A binder for this site on a TfoX/Sxy family protein from Actinomycetes faces a mixed chemical problem. Methionines and aromatic rings form an oily patch across strands and loops, while arginines, serines and exposed backbone lie close by. Covering such a surface takes water away from polar and nonpolar groups alike.

The target sequence: MPYDEQLAERVRALVPSLPVAPVRERPMFGGLGFLTDGGHMAVCVAGSGEGLLVRVPAEDSPALRAQDGVGPMVMGGRASASWVVVATGLLTDYDALRAWCRRGDAVAAALPPKER

The starting design, an 80-residue minibinder that meets the site with two helices: SRELREMILSKLSELLFMREFFEEMKRSQAREFEEAKKKSGEEAERVKRESERVRRNILRKMKERMAKLMRLKEENRRQQ

All structures and binding changes described here come from computation, and none from experiment. Each round alters the best design so far, called the template, and the changed residues always belong to the binder.

## Round 1: Positions 14 and 17

The first helix receives glutamine in place of Glu14 and tyrosine in place of Phe17. Glu14 touches target Met28 and Phe29, while Phe17 sits among target Phe29, Met41, Met73, Met75 and Trp83. The variant ranks far lower, with no reliable binding arrangement. Burying a hydroxyl in the oily patch may be costly, though either change could be responsible.

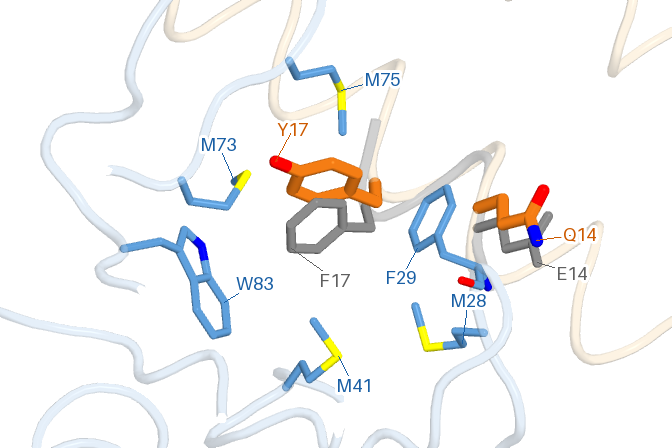
Gln14 and Tyr17 (orange) overlay the old side chains (gray) in the template pose, near target Met28, Phe29 and Trp83 (blue). The close-ups each come from a single predicted structure, whose polar contacts are dashed; the text counts only contacts that most of the models share.

## Round 2: Position 24

Phenylalanine goes in place of Glu24, which hydrogen-bonds to target Ser80, Ser82 and the backbone of Ala81 and Ser82. The predicted effect is strongly negative. The binder cannot be placed with confidence, probably because a phenyl ring cannot keep those bonds.

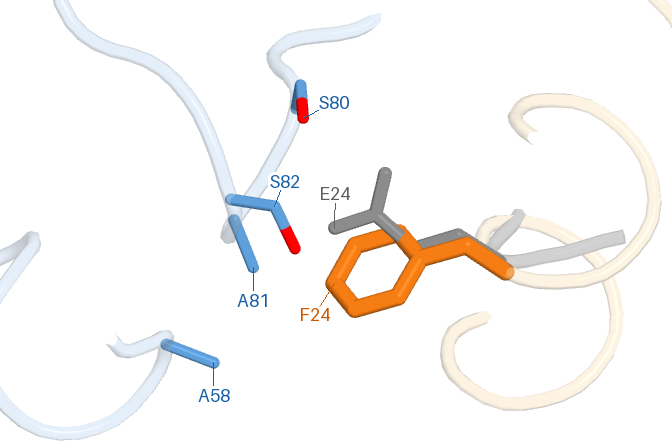
Phe24 is overlaid on the template pose beside target Ser80, Ala81 and Ser82.

## Round 3: Positions 20 and 21

Tryptophan in place of Glu20 accompanies valine in place of Phe21. The glutamate pairs with target Arg55, and the phenylalanine rests against target Met73, Met75, Arg78 and Ser80. Predicted affinity is much lower, and no dependable complex emerges. Lost charge pairing and reduced packing are both plausible causes.

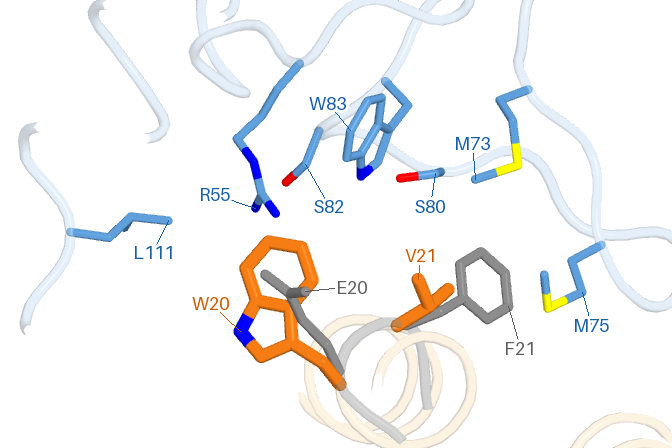
Trp20 and Val21 are overlaid near target Arg55, Met73 and Met75.

## Round 4: Positions 16 and 32

Isoleucine goes in place of both Leu16, which grazes target Lys114, and Glu32, which forms a salt bridge with target Arg78. This design is predicted to bind far worse. Its geometry is uncertain, but losing the bridge seems a likelier cause than exchanging similar hydrocarbons.

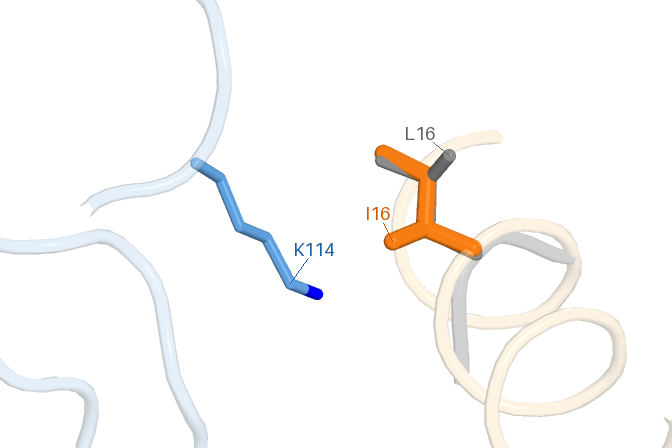
Ile16 is overlaid beside target Lys114.

## Round 5: Positions 21 and 29

The changes are tyrosine in place of Phe21, which lies against target Met73 and Met75, and arginine in place of Gln29, which brushes target Arg78. Together they are predicted to be very harmful. No trustworthy structure shows whether the added hydroxyl, repulsion between arginines or both are responsible.

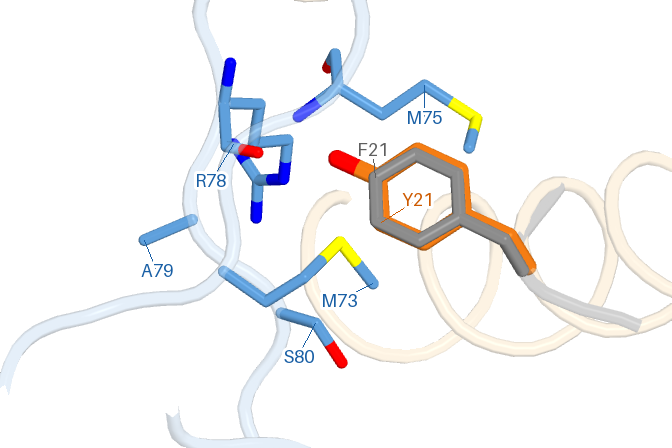
Tyr21 is overlaid near target Met73, Met75 and Arg78.

## Round 6: Positions 13 and 24

Tryptophan in place of Ser13 comes with glutamine in place of Glu24. The serine hydrogen-bonds to target Arg26 and touches Met28, and the glutamate holds the target loop around Ser82. The pair ranks far lower and yields no convincing pose. Crowding at 13 or weaker hydrogen bonds at 24 could explain this.

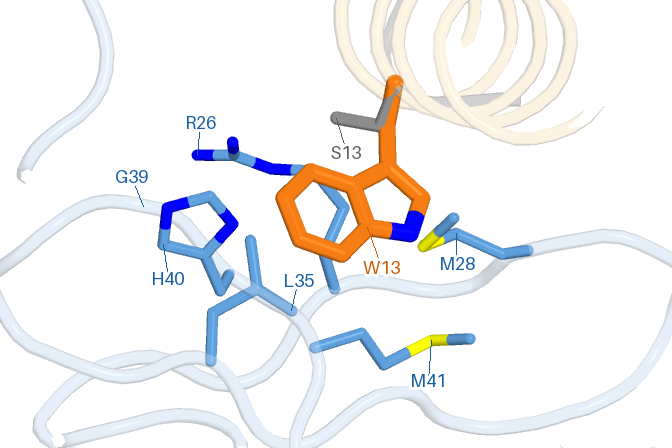
Trp13 is overlaid near target Arg26, Met28 and Leu35.

## Round 7: Position 20

The sole change is glutamine in place of Glu20, the partner of target Arg55. Predicted affinity is far lower, and the binder's placement becomes unreliable. Since glutamine keeps nearly the same shape, the negative charge appears to be what matters.

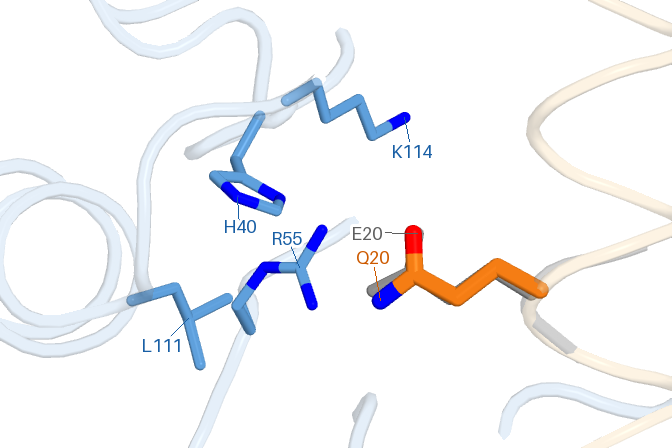
Gln20 is overlaid near target His40, Arg55 and Lys114.

## Round 8: Position 21

Histidine goes in place of Phe21, which contacts target Met73, Met75, Arg78 and Ser80. The predicted effect is negative. The binder adopts a different pose in which histidine has no lasting contact, suggesting that this template relies on the nonpolar ring for its seating.

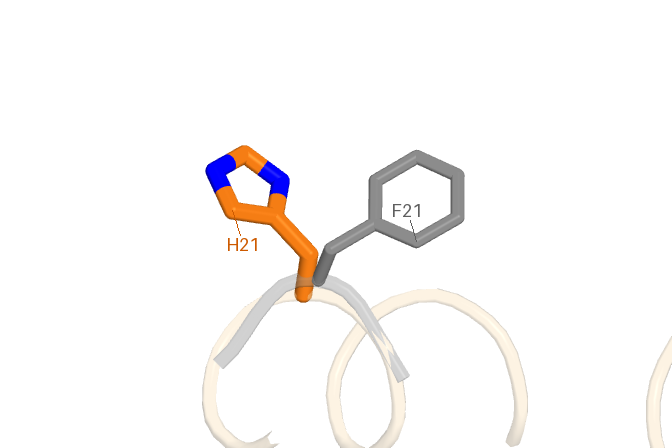
His21 appears with the old binder laid onto the new pose, and no target residue is drawn.

## Round 9: Positions 9 and 54

Glutamate goes in place of both Leu9, which leans on target Arg26, and Val54, which meets target Arg78 from the second helix. The variant ranks higher and becomes the template. Each glutamate keeps the packing and adds a salt bridge to its arginine, and binder Ile58 gains contact with target Met75. Charge pairing probably helps, although the separate contributions are unknown.

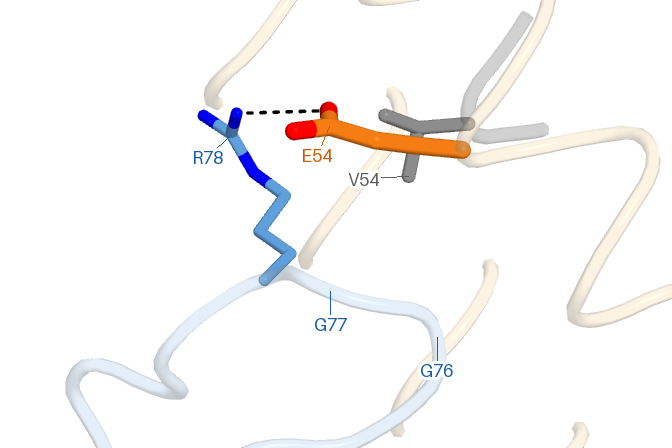
Glutamate in place of Val54 is shown with target Gly76, Gly77 and Arg78.

## Round 10: Positions 13 and 25

Leucine in place of Ser13 joins tryptophan in place of Met25. The serine hydrogen-bonds to target Arg26, and the methionine lies along target Arg78. The design is predicted to bind much worse and has no credible pose. Both replacements are bulkier, so crowding may compound the loss of the hydroxyl.

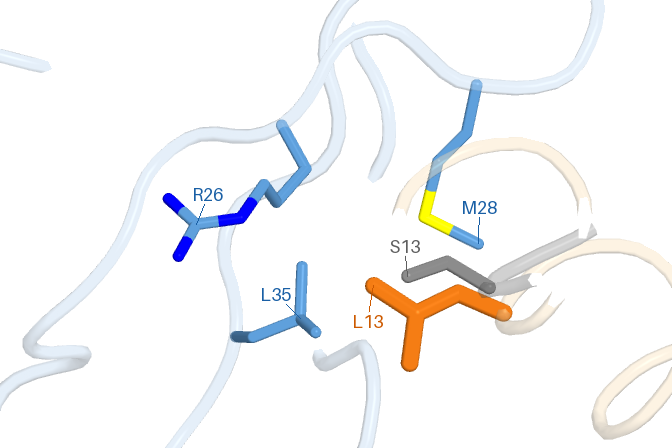
Leu13 is overlaid near target Arg26, Met28 and Leu35.

## Round 11: Positions 29 and 54

This round puts asparagine in place of Gln29, at the fringe of target Arg78, and glutamine in place of Glu54, which pairs with that arginine. The combination is predicted to be harmless but no better, so the template stays. Asn29 hydrogen-bonds to target Arg78 and Gln54 to the backbone of target Gly77. These bonds may offset losing the salt bridge and binder Ser28's bond to the arginine.

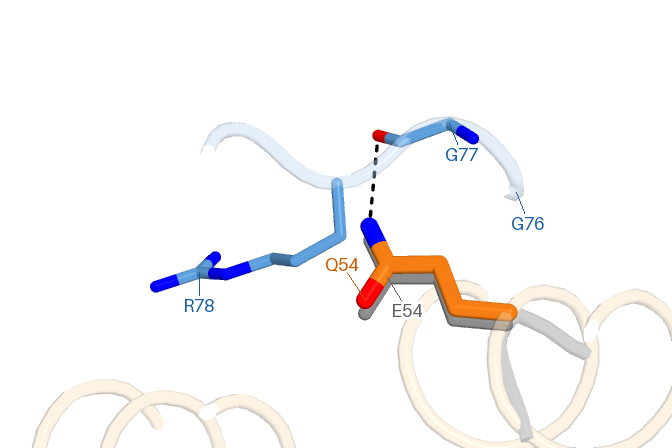
Glutamine in place of Glu54 is shown with target Gly76, Gly77 and Arg78.

## Round 12: Positions 32 and 65

Lysine in place of Glu32 and glutamate in place of Arg65 reverse two charges. Glu32 pairs with target Arg78, while Arg65 rests on target Phe29. Predicted affinity is lower. Neither new residue keeps a stable contact, and the lysine may also be repelled by the target arginine.

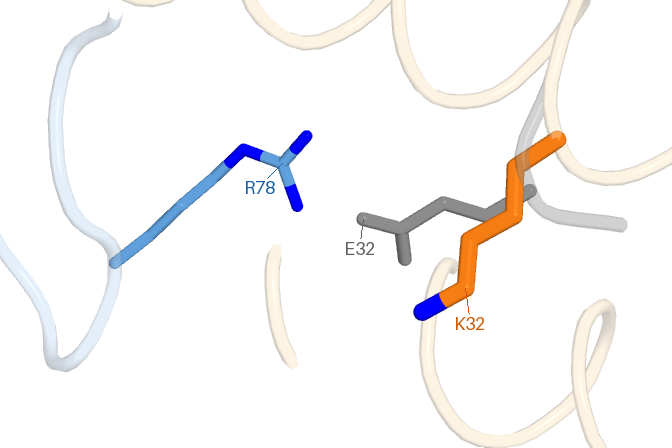
Lysine in place of Glu32 is shown with target Arg78.

## Round 13: Position 21

Histidine again goes in place of Phe21, the ring against target Met73, Met75, Arg78 and Ser80, now with Glu9 and Glu54 in the binder. The predicted effect is positive, and the change is carried forward. His21 hydrogen-bonds to the backbone of target Met75 and Arg78 while touching Met75 and Ser80, though binder Ile58 leaves target Gly76. The same change ranks lower in round 8, so the added glutamates may hold the binder where histidine can reach its partners.

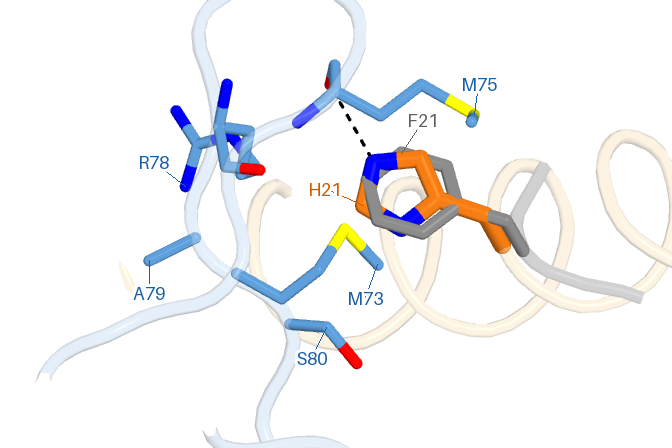
Histidine in place of Phe21 is shown with target Met75, Arg78 and Ser80.

## Round 14: Positions 20 and 54

Valine goes in place of Glu20, here paired with target Arg55 and Lys114, and glutamine in place of Glu54, paired with target Arg78. The result ranks far lower, without a reliable structure. Rounds 7 and 11 point to the missing charge at 20 as the likelier cause.

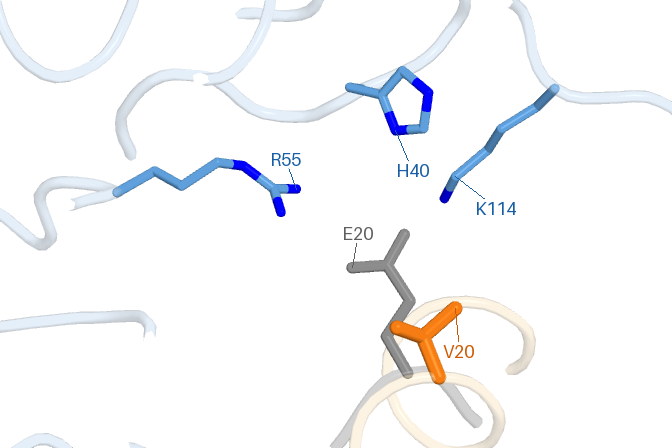
Val20 is overlaid near target His40, Arg55 and Lys114.

## Round 15: Positions 16 and 61

Aspartate in place of Leu16 accompanies methionine in place of Lys61. The leucine only skims target Lys114, and Lys61 has no regular partner on the target. The pair is predicted to be helpful and enters the template. Asp16 forms a salt bridge with target Lys114, and Met61 reaches target Met75 from the second helix. Either contact, or both, could supply the gain.

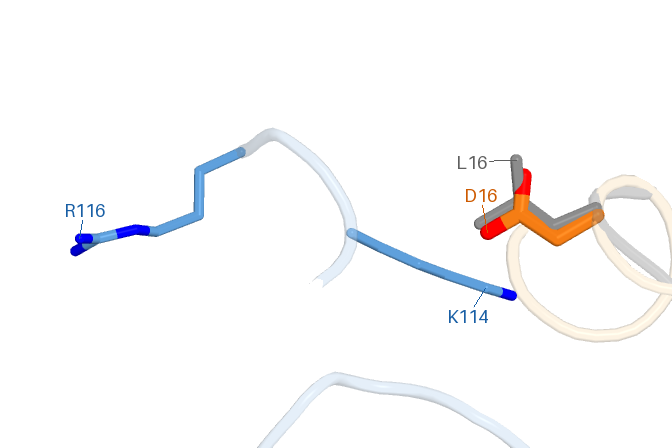
Aspartate in place of Leu16 is shown with target Lys114 and Arg116.

## Round 16: Positions 9 and 21

Lysine goes in place of Glu9, the partner of target Arg26, and tyrosine in place of His21, which bonds to the target backbone at Met75 and Arg78. Predicted affinity is about the same, and the template is retained. Lys9 touches the target arginine without a salt bridge, while Tyr21 covers target Met73, Met75 and Ser80 and keeps the Arg78 backbone bond.

Elsewhere, binder Glu20 and Asn57 gain hydrogen bonds to target His40 and Gly76, respectively, while binder Phe17 loses target Met73 and binder Glu24 loses target Ser80. Gains and losses apparently balance.

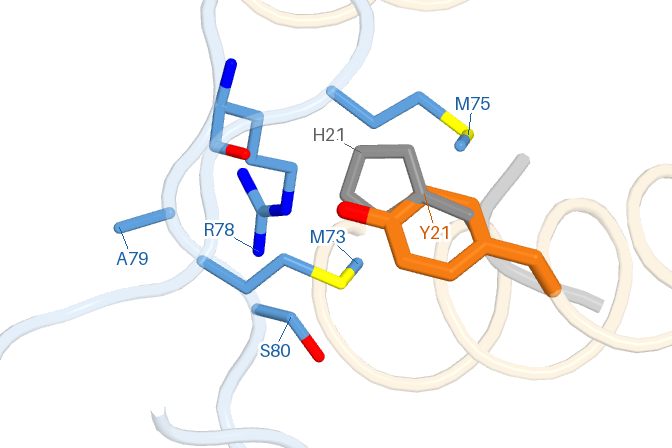
Tyrosine in place of His21 is shown with target Met73, Met75 and Arg78.

## Round 17: Positions 17 and 54

Histidine goes in place of Phe17, seated in the target's oily patch, and valine in place of Glu54, paired with target Arg78. The predicted effect is strongly negative, leaving the pose uncertain. A polar ring probably suits the patch poorly, though the lost salt bridge may contribute.

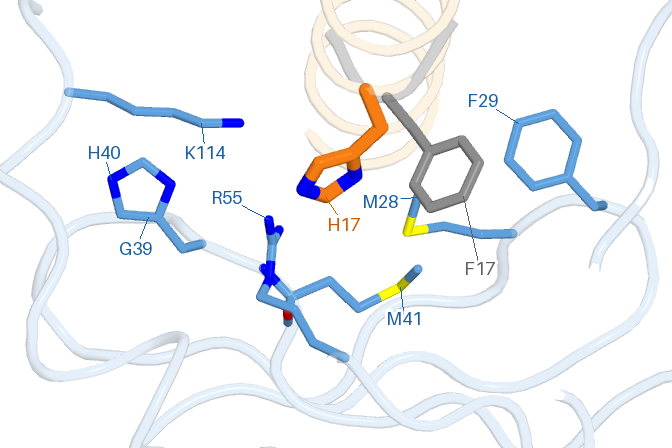
His17 is overlaid near target Met28, Phe29 and Met41.

## What the site favors

The best design comes from round 15 and ranks far higher than the start. It carries Glu9, Asp16, His21, Glu54 and Met61.

Its sequence: SRELREMIESKLSELDFMREHFEEMKRSQAREFEEAKKKSGEEAERVKRESERERRNILRMMKERMAKLMRLKEENRRQQ

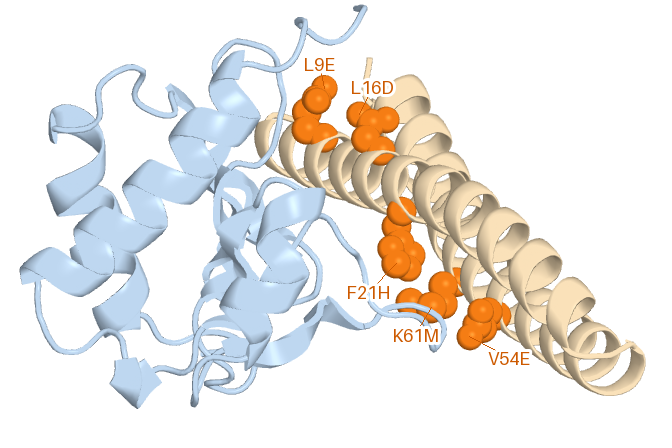
The final complex shows the target in pale blue and the binder in pale orange, with side chains that differ from the start as orange spheres.

The predictions favor a nonpolar center bordered by acids. Binder Phe17 occupies the methionine-rich patch, supported by Met18, Ile58 and Met61 against target Met75. Single changes make the clearest case for Glu20, facing target Arg55, and Glu24, bonded to the target's Ser80 to Ser82 loop. Further acids meet target Arg26 from position 9, Lys114 from 16, and Arg78 from 32 and 54, although those at 9 and 54 appear replaceable when other contacts compensate.

Position 21 suits a ring, with histidine preferred over phenylalanine only in the template carrying Glu9 and Glu54. The predictions discourage removing the acids at 20 and 24. Less certainly, because the evidence comes from paired changes, they also disfavor losing the acid at 32, polar rings at 17, and added bulk at 13 or 25.